Interviewer: This site mixes acidic helical side chains with greasy patches and exposed loop backbone, so a binder has to cover nonpolar surface without stranding polar groups. The target is an archaeal YhbY family RNA-binding protein, and the binder is a nanobody, numbered sequentially along its chain.

Target: MSSVPDRVLKQAKSREFHPSVRIGKSGLTDTVIEEVVNQLKSRELVKVKMNKGLFEREQRSEVWSYIANETKSTLVLQRGNIGVLWRS

Starting nanobody: QVQLVESGGGSVQAGGSLRLSCAASGTISSFFALGWFRQAPGKEREGVAALDMVRVKTYYADSVKGRFTVSLDNAKNTVYLQMNSLKPEDTALYYCAANDKISSDNLDPENYQYWGQGTQVTVSA

Backbone model:
Amino acid sequence: MSSVPDRVLKQAKSREFHPSVRIGKSGLTDTVIEEVVNQLKSRELVKVKMNKGLFEREQRSEVWSYIANETKSTLVLQRGNIGVLWRS
Amino acid sequence: QVQLVESGGGSVQAGGSLRLSCAASGTISSFFALGWFRQAPGKEREGVAALDMVRVKTYYADSVKGRFTVSLDNAKNTVYLQMNSLKPEDTALYYCAANDKISSDNLDPENYQYWGQGTQVTVSA
């Protein structure tokens, strides 16, 4: 389906790449979705952090997939409560 | 394996109140939404109220807005529907439902995979 370039994967894993969007106790609001969309207009990658305990471990993949679909982006990294979205 | 069991139905005169309960036997945290639905004789099942646990929002059908309140007690794995100012038109079999996939329409019964057996609510004039 999609092929994620090696350079994108390396950037997504970089320790210098910090979260710029957070999902807090108010949940996955329209404001959060809009913020990701807006950042993706000017950035190729956006890193999102969920507050600990917001979702069960087994739920997180579905939540990340949903965010990727709603923002028209690709999930290129999922690590715990961290997800990185890519606009190719 | 998920089981949903409704209770609290009964008969009441118009203007009265009832509180429905839905106890979940599985892990309620594995669901993305919990909803109340109803079906009157000769009508299609319709969404009444829902809790969206991803967006942290409640949704209500226009016909019940301001009269019904959905709430959740995580400790008891139970969702409630408080029904006030009941009307004869609220007479129906009320169902509790849950979904394990995120949906954009939490009042659409087609978006729910787990269903209780229902509890009857009858409102007399």
């Amino acid at each position: 389906m999609s092929s994620v370039p090696d350079r994108v994967l390396k950037q997504a894993k970089s320790r210098e790449f910090h979260p710029s969007v957070r999902i807090g106790k108010s949940g996955l609001t329209d404001t959060v979705i809009e913020e990701v969309v807006n950042q993706l207009k000017s950035r190729e990658l956006v890193k999102v952090k969920m507050n600990k305990g917001l979702f069960e471990r087994e739920q997180r993949s579905e939540v990340w997939s949903y965010i990727a679909n709603e923002t028209k982006s690709t999930l290129v990294l999922q690590r715990g409560n961290i997800g990185v979205l890519w606009r190719s | 394996q998920v089981q949903l069991v409704e209770s609290g139905g009964g008969s009441v005169q118009a203007g009265g109140s009832l509180r429905l309960s839905c106890a979940a036997s599985g892990t309620i945290s594995s669901f993305f939404a919990l909803g109340w639905f109803r079906q009157a004789p000769g009508k299609e099942r319709e969404g009444v109220a829902a809790l969206d646990m991803v967006r942290v929002k409640t949704y209500y059908a226009d016909s019940v807005k301001g009269r019904f309140t959905v709430s959740l007690d995580n400790a008891k794995n139970t969702v409630y529907l408080q029904m006030n100012s009941l009307k004869p038109e609220d007479t129906a079999l009320y169902y509790c439902a849950a979904n394990d996939k995120i949906s954009s329409d939490n009042l659409d019964p087609e978006n729910y995979q787990y269903w209780g057996q229902g509890t009857q609510v009858t409102v007399s004039a």

How do they meet?

Designer: Every structure and outcome here is a model's prediction, and real binding may differ. The binder's CDR1 lies against target E56, Q59 and E62. CDR2 meets S26, L28, F55 and Y66, while CDR3 covers E62, V63 and Y66.

Interviewer: What do binder edits S29->I, F31->W and K101->E do?

Designer: They rank far worse. Binder S29 and F31 originally make backbone hydrogen bonds to target Q59, but the variant has no reliable placement. Added bulk, or an acid near target E62, could be responsible.

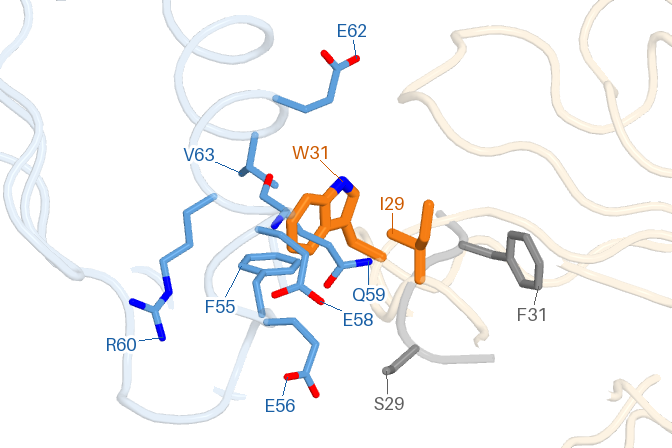
S29->I and F31->W overlaid on the starting pose near target E56 and Q59, with old side chains gray, new ones orange and target residues blue. Throughout, dashed lines are the polar contacts of just the one model drawn; only those that persist from model to model count as bonds in the text.

Interviewer: And S30->K with F32->L?

Designer: The modelled interaction gets weaker. Binder K30 gains a backbone hydrogen bond to target Q59, and L32 rests on Q59 and E62 as phenylalanine does, so the contacts don't explain the loss.

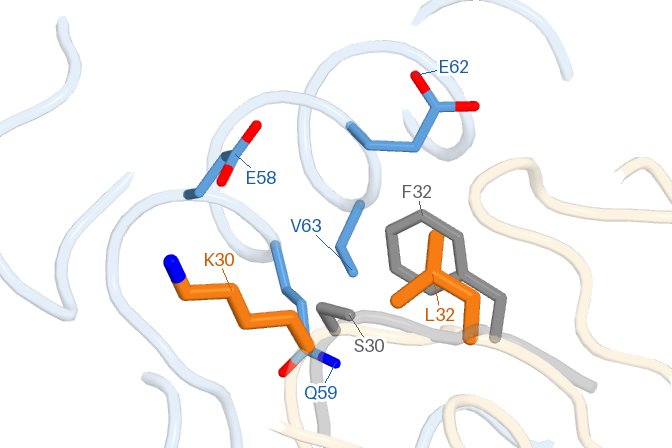
F32->L and S30->K near target Q59 and E62.

Interviewer: What about S30->T and I102->F?

Designer: That is predicted to impair binding severely. Binder S30 only grazes target Q59, but I102 nestles against E62, V63 and Y66. The variant's pose is uncertain; perhaps a ring fits that spot poorly.

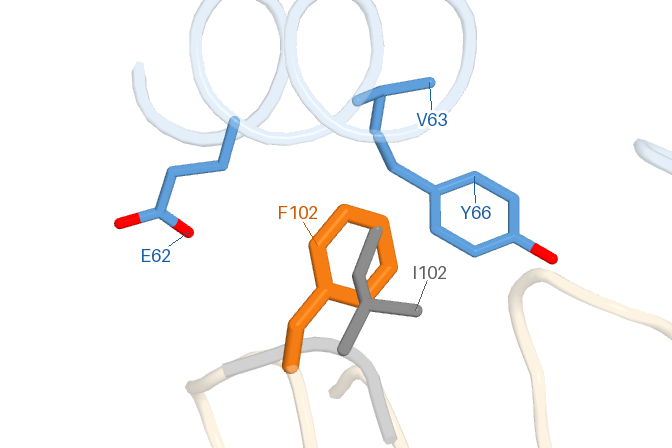
I102->F beside target E62, V63 and Y66.

Interviewer: S30->K with S104->K?

Designer: This ranks better and becomes the running best. Binder K30 bonds to target Q59 through its backbone, and K104 forms a salt bridge with target E70, where serine has no lasting contact. Pairing opposite charges plausibly helps, though neither edit is isolated.

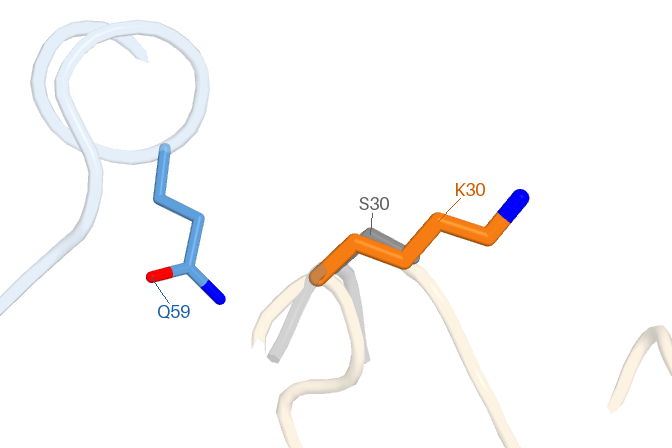
S30->K beside target Q59.

Interviewer: From there, V56->N and I102->L?

Designer: They are predicted to diminish binding. Binder N56 adds hydrogen bonds to the backbone of target K25 and S26, but L102 stops packing against E62. The new bonds may not repay the cost of shedding water, or leucine's shape may fit less well.

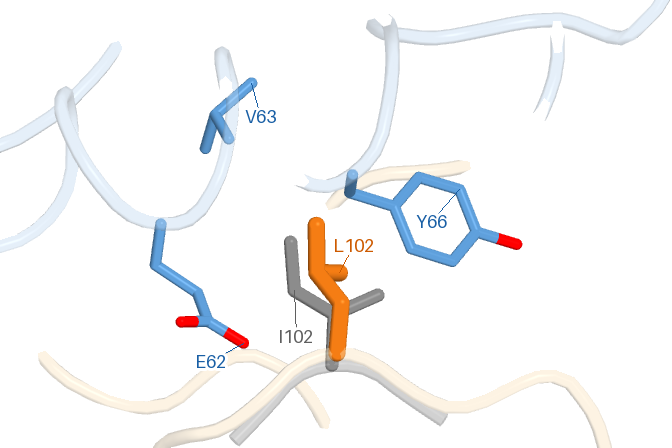
I102->L beside target E62, V63 and Y66.

Interviewer: How do F31->L, V54->I and I102->V fare?

Designer: Much worse in the ranking. Binder positions 31 and 54 keep their contacts, but the shorter V102 loses target V63 and the backbone bond to E62. Binder K30 also lets go of Q59, so several losses may add up.

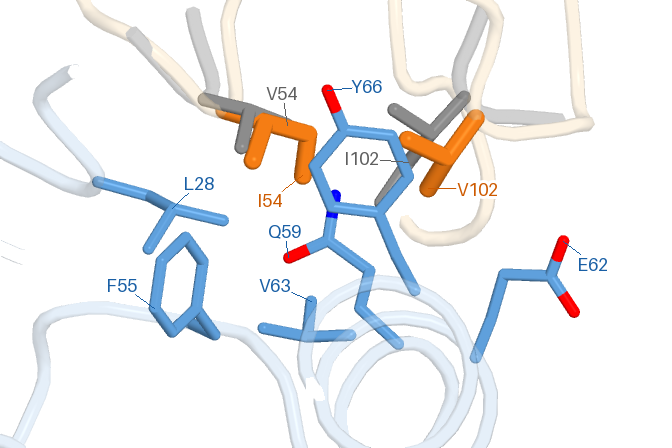
V54->I and I102->V among target L28, F55, E62, V63 and Y66.

Interviewer: F31->I and F32->R?

Designer: The modelled interaction gets far weaker, with no dependable pose. In the running best, binder F32 covers target Q59, E62 and V63. Arginine might dislike partial burial there, despite the nearby acid.

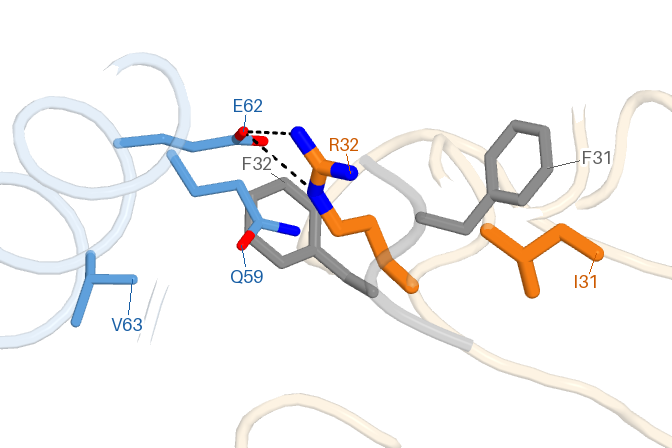
F32->R and F31->I near target Q59, E62 and V63.

Interviewer: What happens with R55->Y and I102->S?

Designer: The pair ranks far worse. Binder R55 hydrogen-bonds to target Y66 and I102 packs against it, so both edits disturb that ring's neighbours. The model cannot settle on a pose, possibly because serine offers so little nonpolar surface.

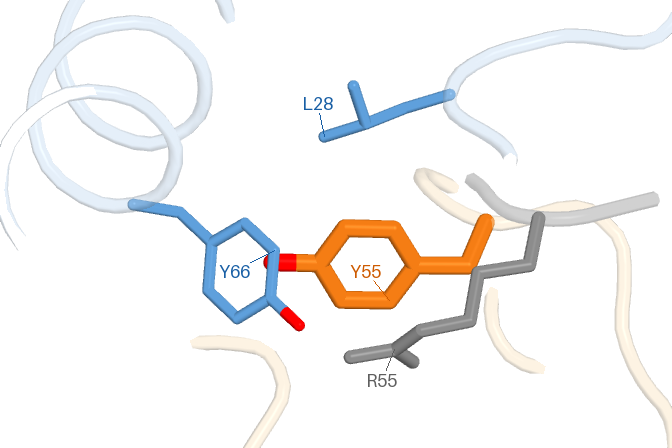
R55->Y near target L28 and Y66.

Interviewer: And S103->L with N106->L?

Designer: These are predicted to impair binding. Neither binder position holds a steady target contact before or after, so any effect is presumably indirect.

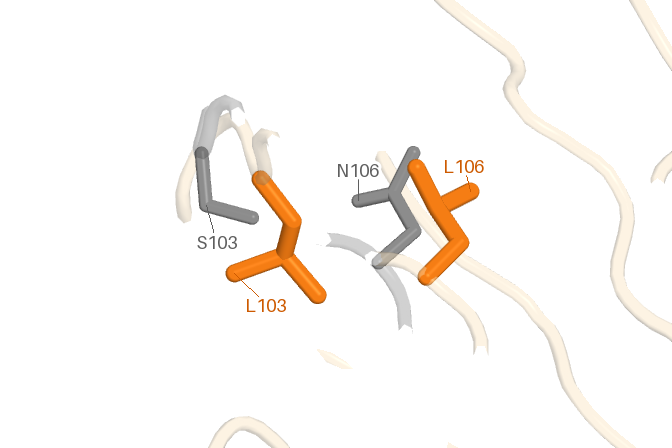
S103->L and N106->L, with no target residue close enough to draw.

Interviewer: V54->W and R55->W?

Designer: The ranking falls a long way. Binder V54 touches target L28 and F55 and shares a backbone hydrogen bond with L28, while R55 bonds to Y66. The variant cannot be placed with confidence; two large rings may crowd this close approach.

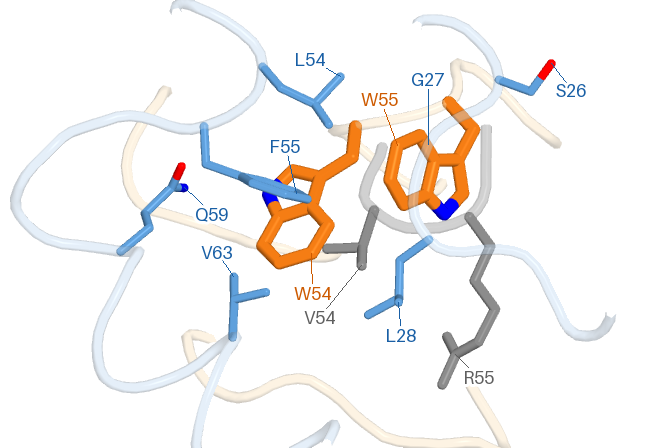
V54->W and R55->W near target S26, G27, L28 and F55.

Interviewer: What of K101->N and K104->Q?

Designer: They are predicted to diminish binding sharply. Binder position 101 still only brushes target E62, and Q104 trades the salt bridge for hydrogen bonds to Y66 and E70. Removing two positive charges beside an acidic helix is the likely cost.

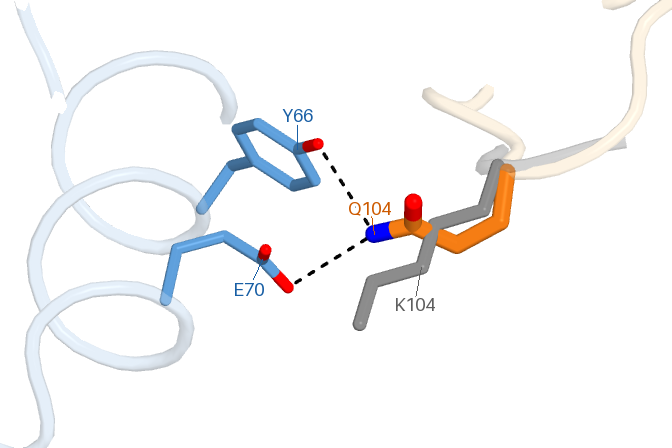
K104->Q beside target Y66 and E70.

Interviewer: F31->H with R55->Y?

Designer: This step ranks worse. Binder H31 keeps the backbone bond to target Q59, and Y55 retains a bond to Y66 while adding packing on L28, T29 and Y66. However, binder I102 loses its backbone bond to E62, so the extra contact may come at a neighbour's expense.

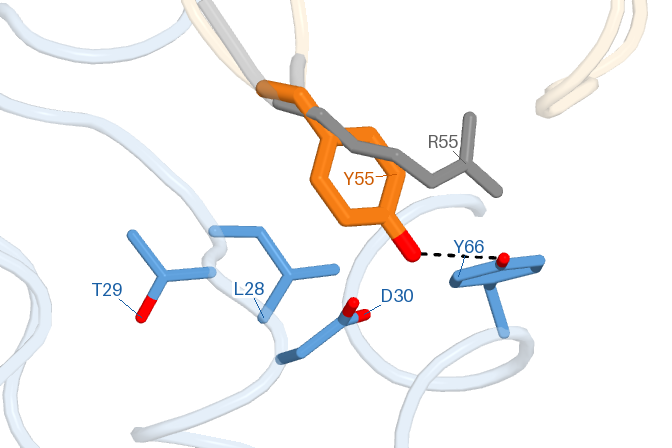
R55->Y near target L28, T29 and Y66.

Interviewer: And F32->H with R55->F?

Designer: The modelled interaction becomes much weaker, and the pose is unresolved. Phenylalanine at binder 55 cannot make arginine's hydrogen bond to target Y66, and histidine puts a more polar ring by V63. Either could matter.

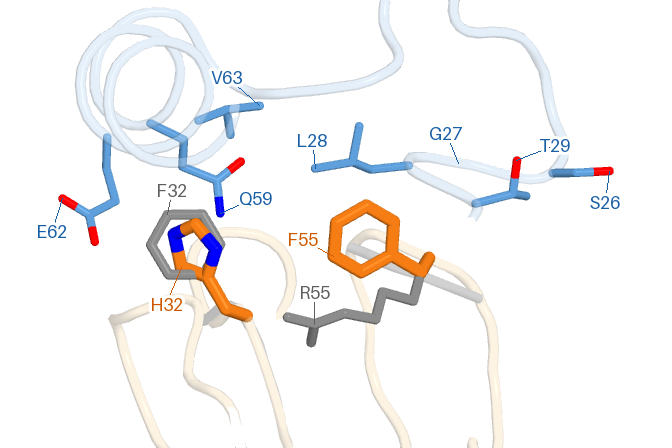
R55->F and F32->H overlaid on the earlier pose near target L28, Q59, E62 and V63.

Interviewer: How about V54->A, N99->D and E110->S?

Designer: They are predicted to boost binding, giving a new running best. Binder A54 gives up packing on target L28 and F55 but keeps the backbone bond to L28. Meanwhile binder F32 reaches F55 and K101 settles against E62. A smaller residue may let the loops seat differently, though the edits at 99 and 110, both without steady target contact, could contribute.

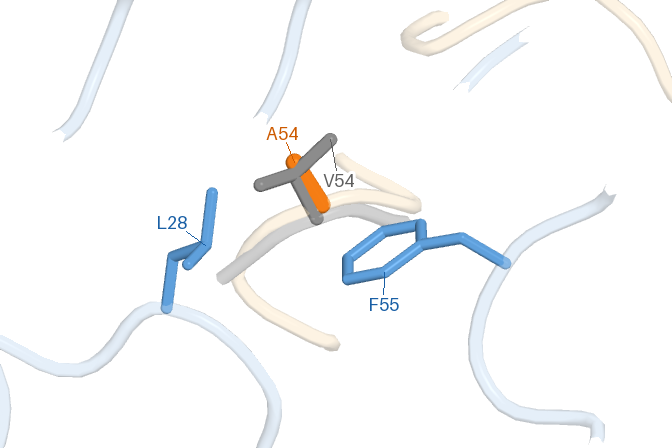
V54->A beside target L28 and F55.

Interviewer: On that design, F32->L and N106->L?

Designer: The modelled interaction gets stronger, and both edits carry forward. Binder L32 keeps target Q59 and E62 while losing F55 and V63, and L106 has no steady contact. Binder K101 now forms a salt bridge with E62, which may explain the gain. Each edit appears earlier in a losing pair, so context seems to matter.

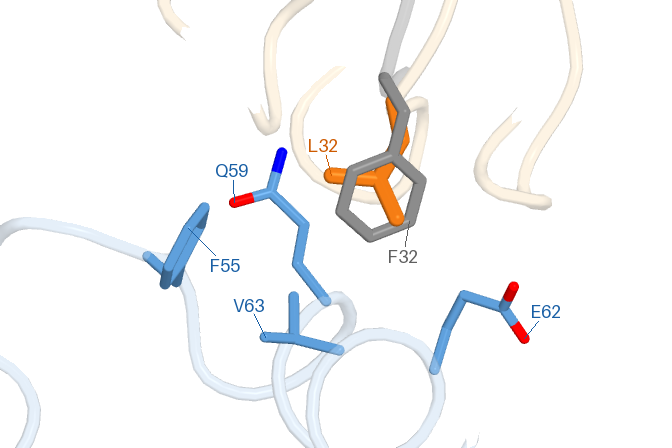
F32->L near target F55, Q59, E62 and V63.

Interviewer: V56->D and K101->R?

Designer: These rank far worse. Binder D56 still touches target S26, but R101 loses the salt bridge to E62 despite keeping its charge. Geometry may favor lysine, and aspartate may be costly to bury.

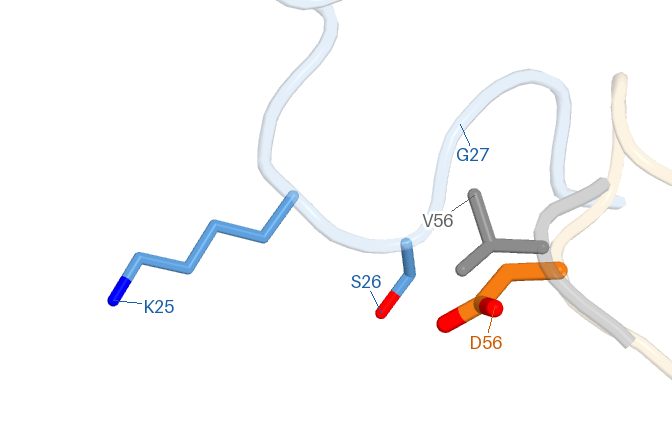
V56->D beside target K25, S26 and G27.

Interviewer: Which design comes out on top?

Designer: The one combining S30->K, F32->L, V54->A, N99->D, S104->K, N106->L and E110->S. It ranks far better than the start, with a confidently predicted interface.

Its sequence: QVQLVESGGGSVQAGGSLRLSCAASGTISKFLALGWFRQAPGKEREGVAALDMARVKTYYADSVKGRFTVSLDNAKNTVYLQMNSLKPEDTALYYCAADDKISKDLLDPSNYQYWGQGTQVTVSA

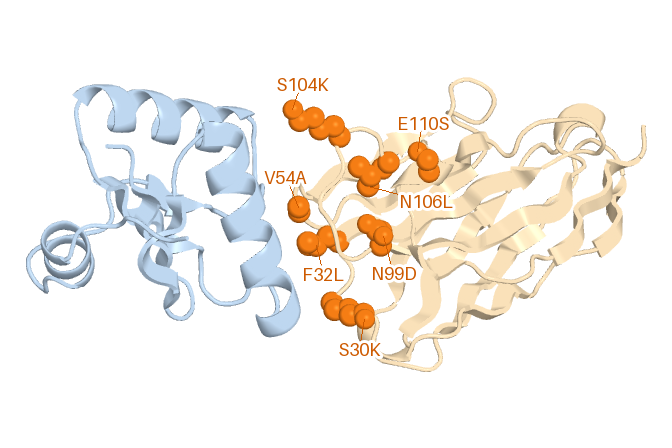
The final complex, with the target pale blue, the binder pale orange and changed side chains as orange spheres.

Interviewer: What does this target want from a binder?

Designer: The predictions favor lysines at binder 101 and 104, paired with target E62 and E70, and isoleucine at 102 against E62, V63 and Y66. They favor a nonpolar residue at 32, a small one at 54, arginine at 55 bonding to Y66, and valine at 56 against S26. Backbone hydrogen bonds tie binder 29 and 31 to target Q59, 54 to L28, and 102 to E62.

Since edits come in groups, individual preferences remain inferences. Still, the predictions argue against removing the CDR3 lysines, replacing I102, putting rings at 54 or 55, or making 32 or 56 polar.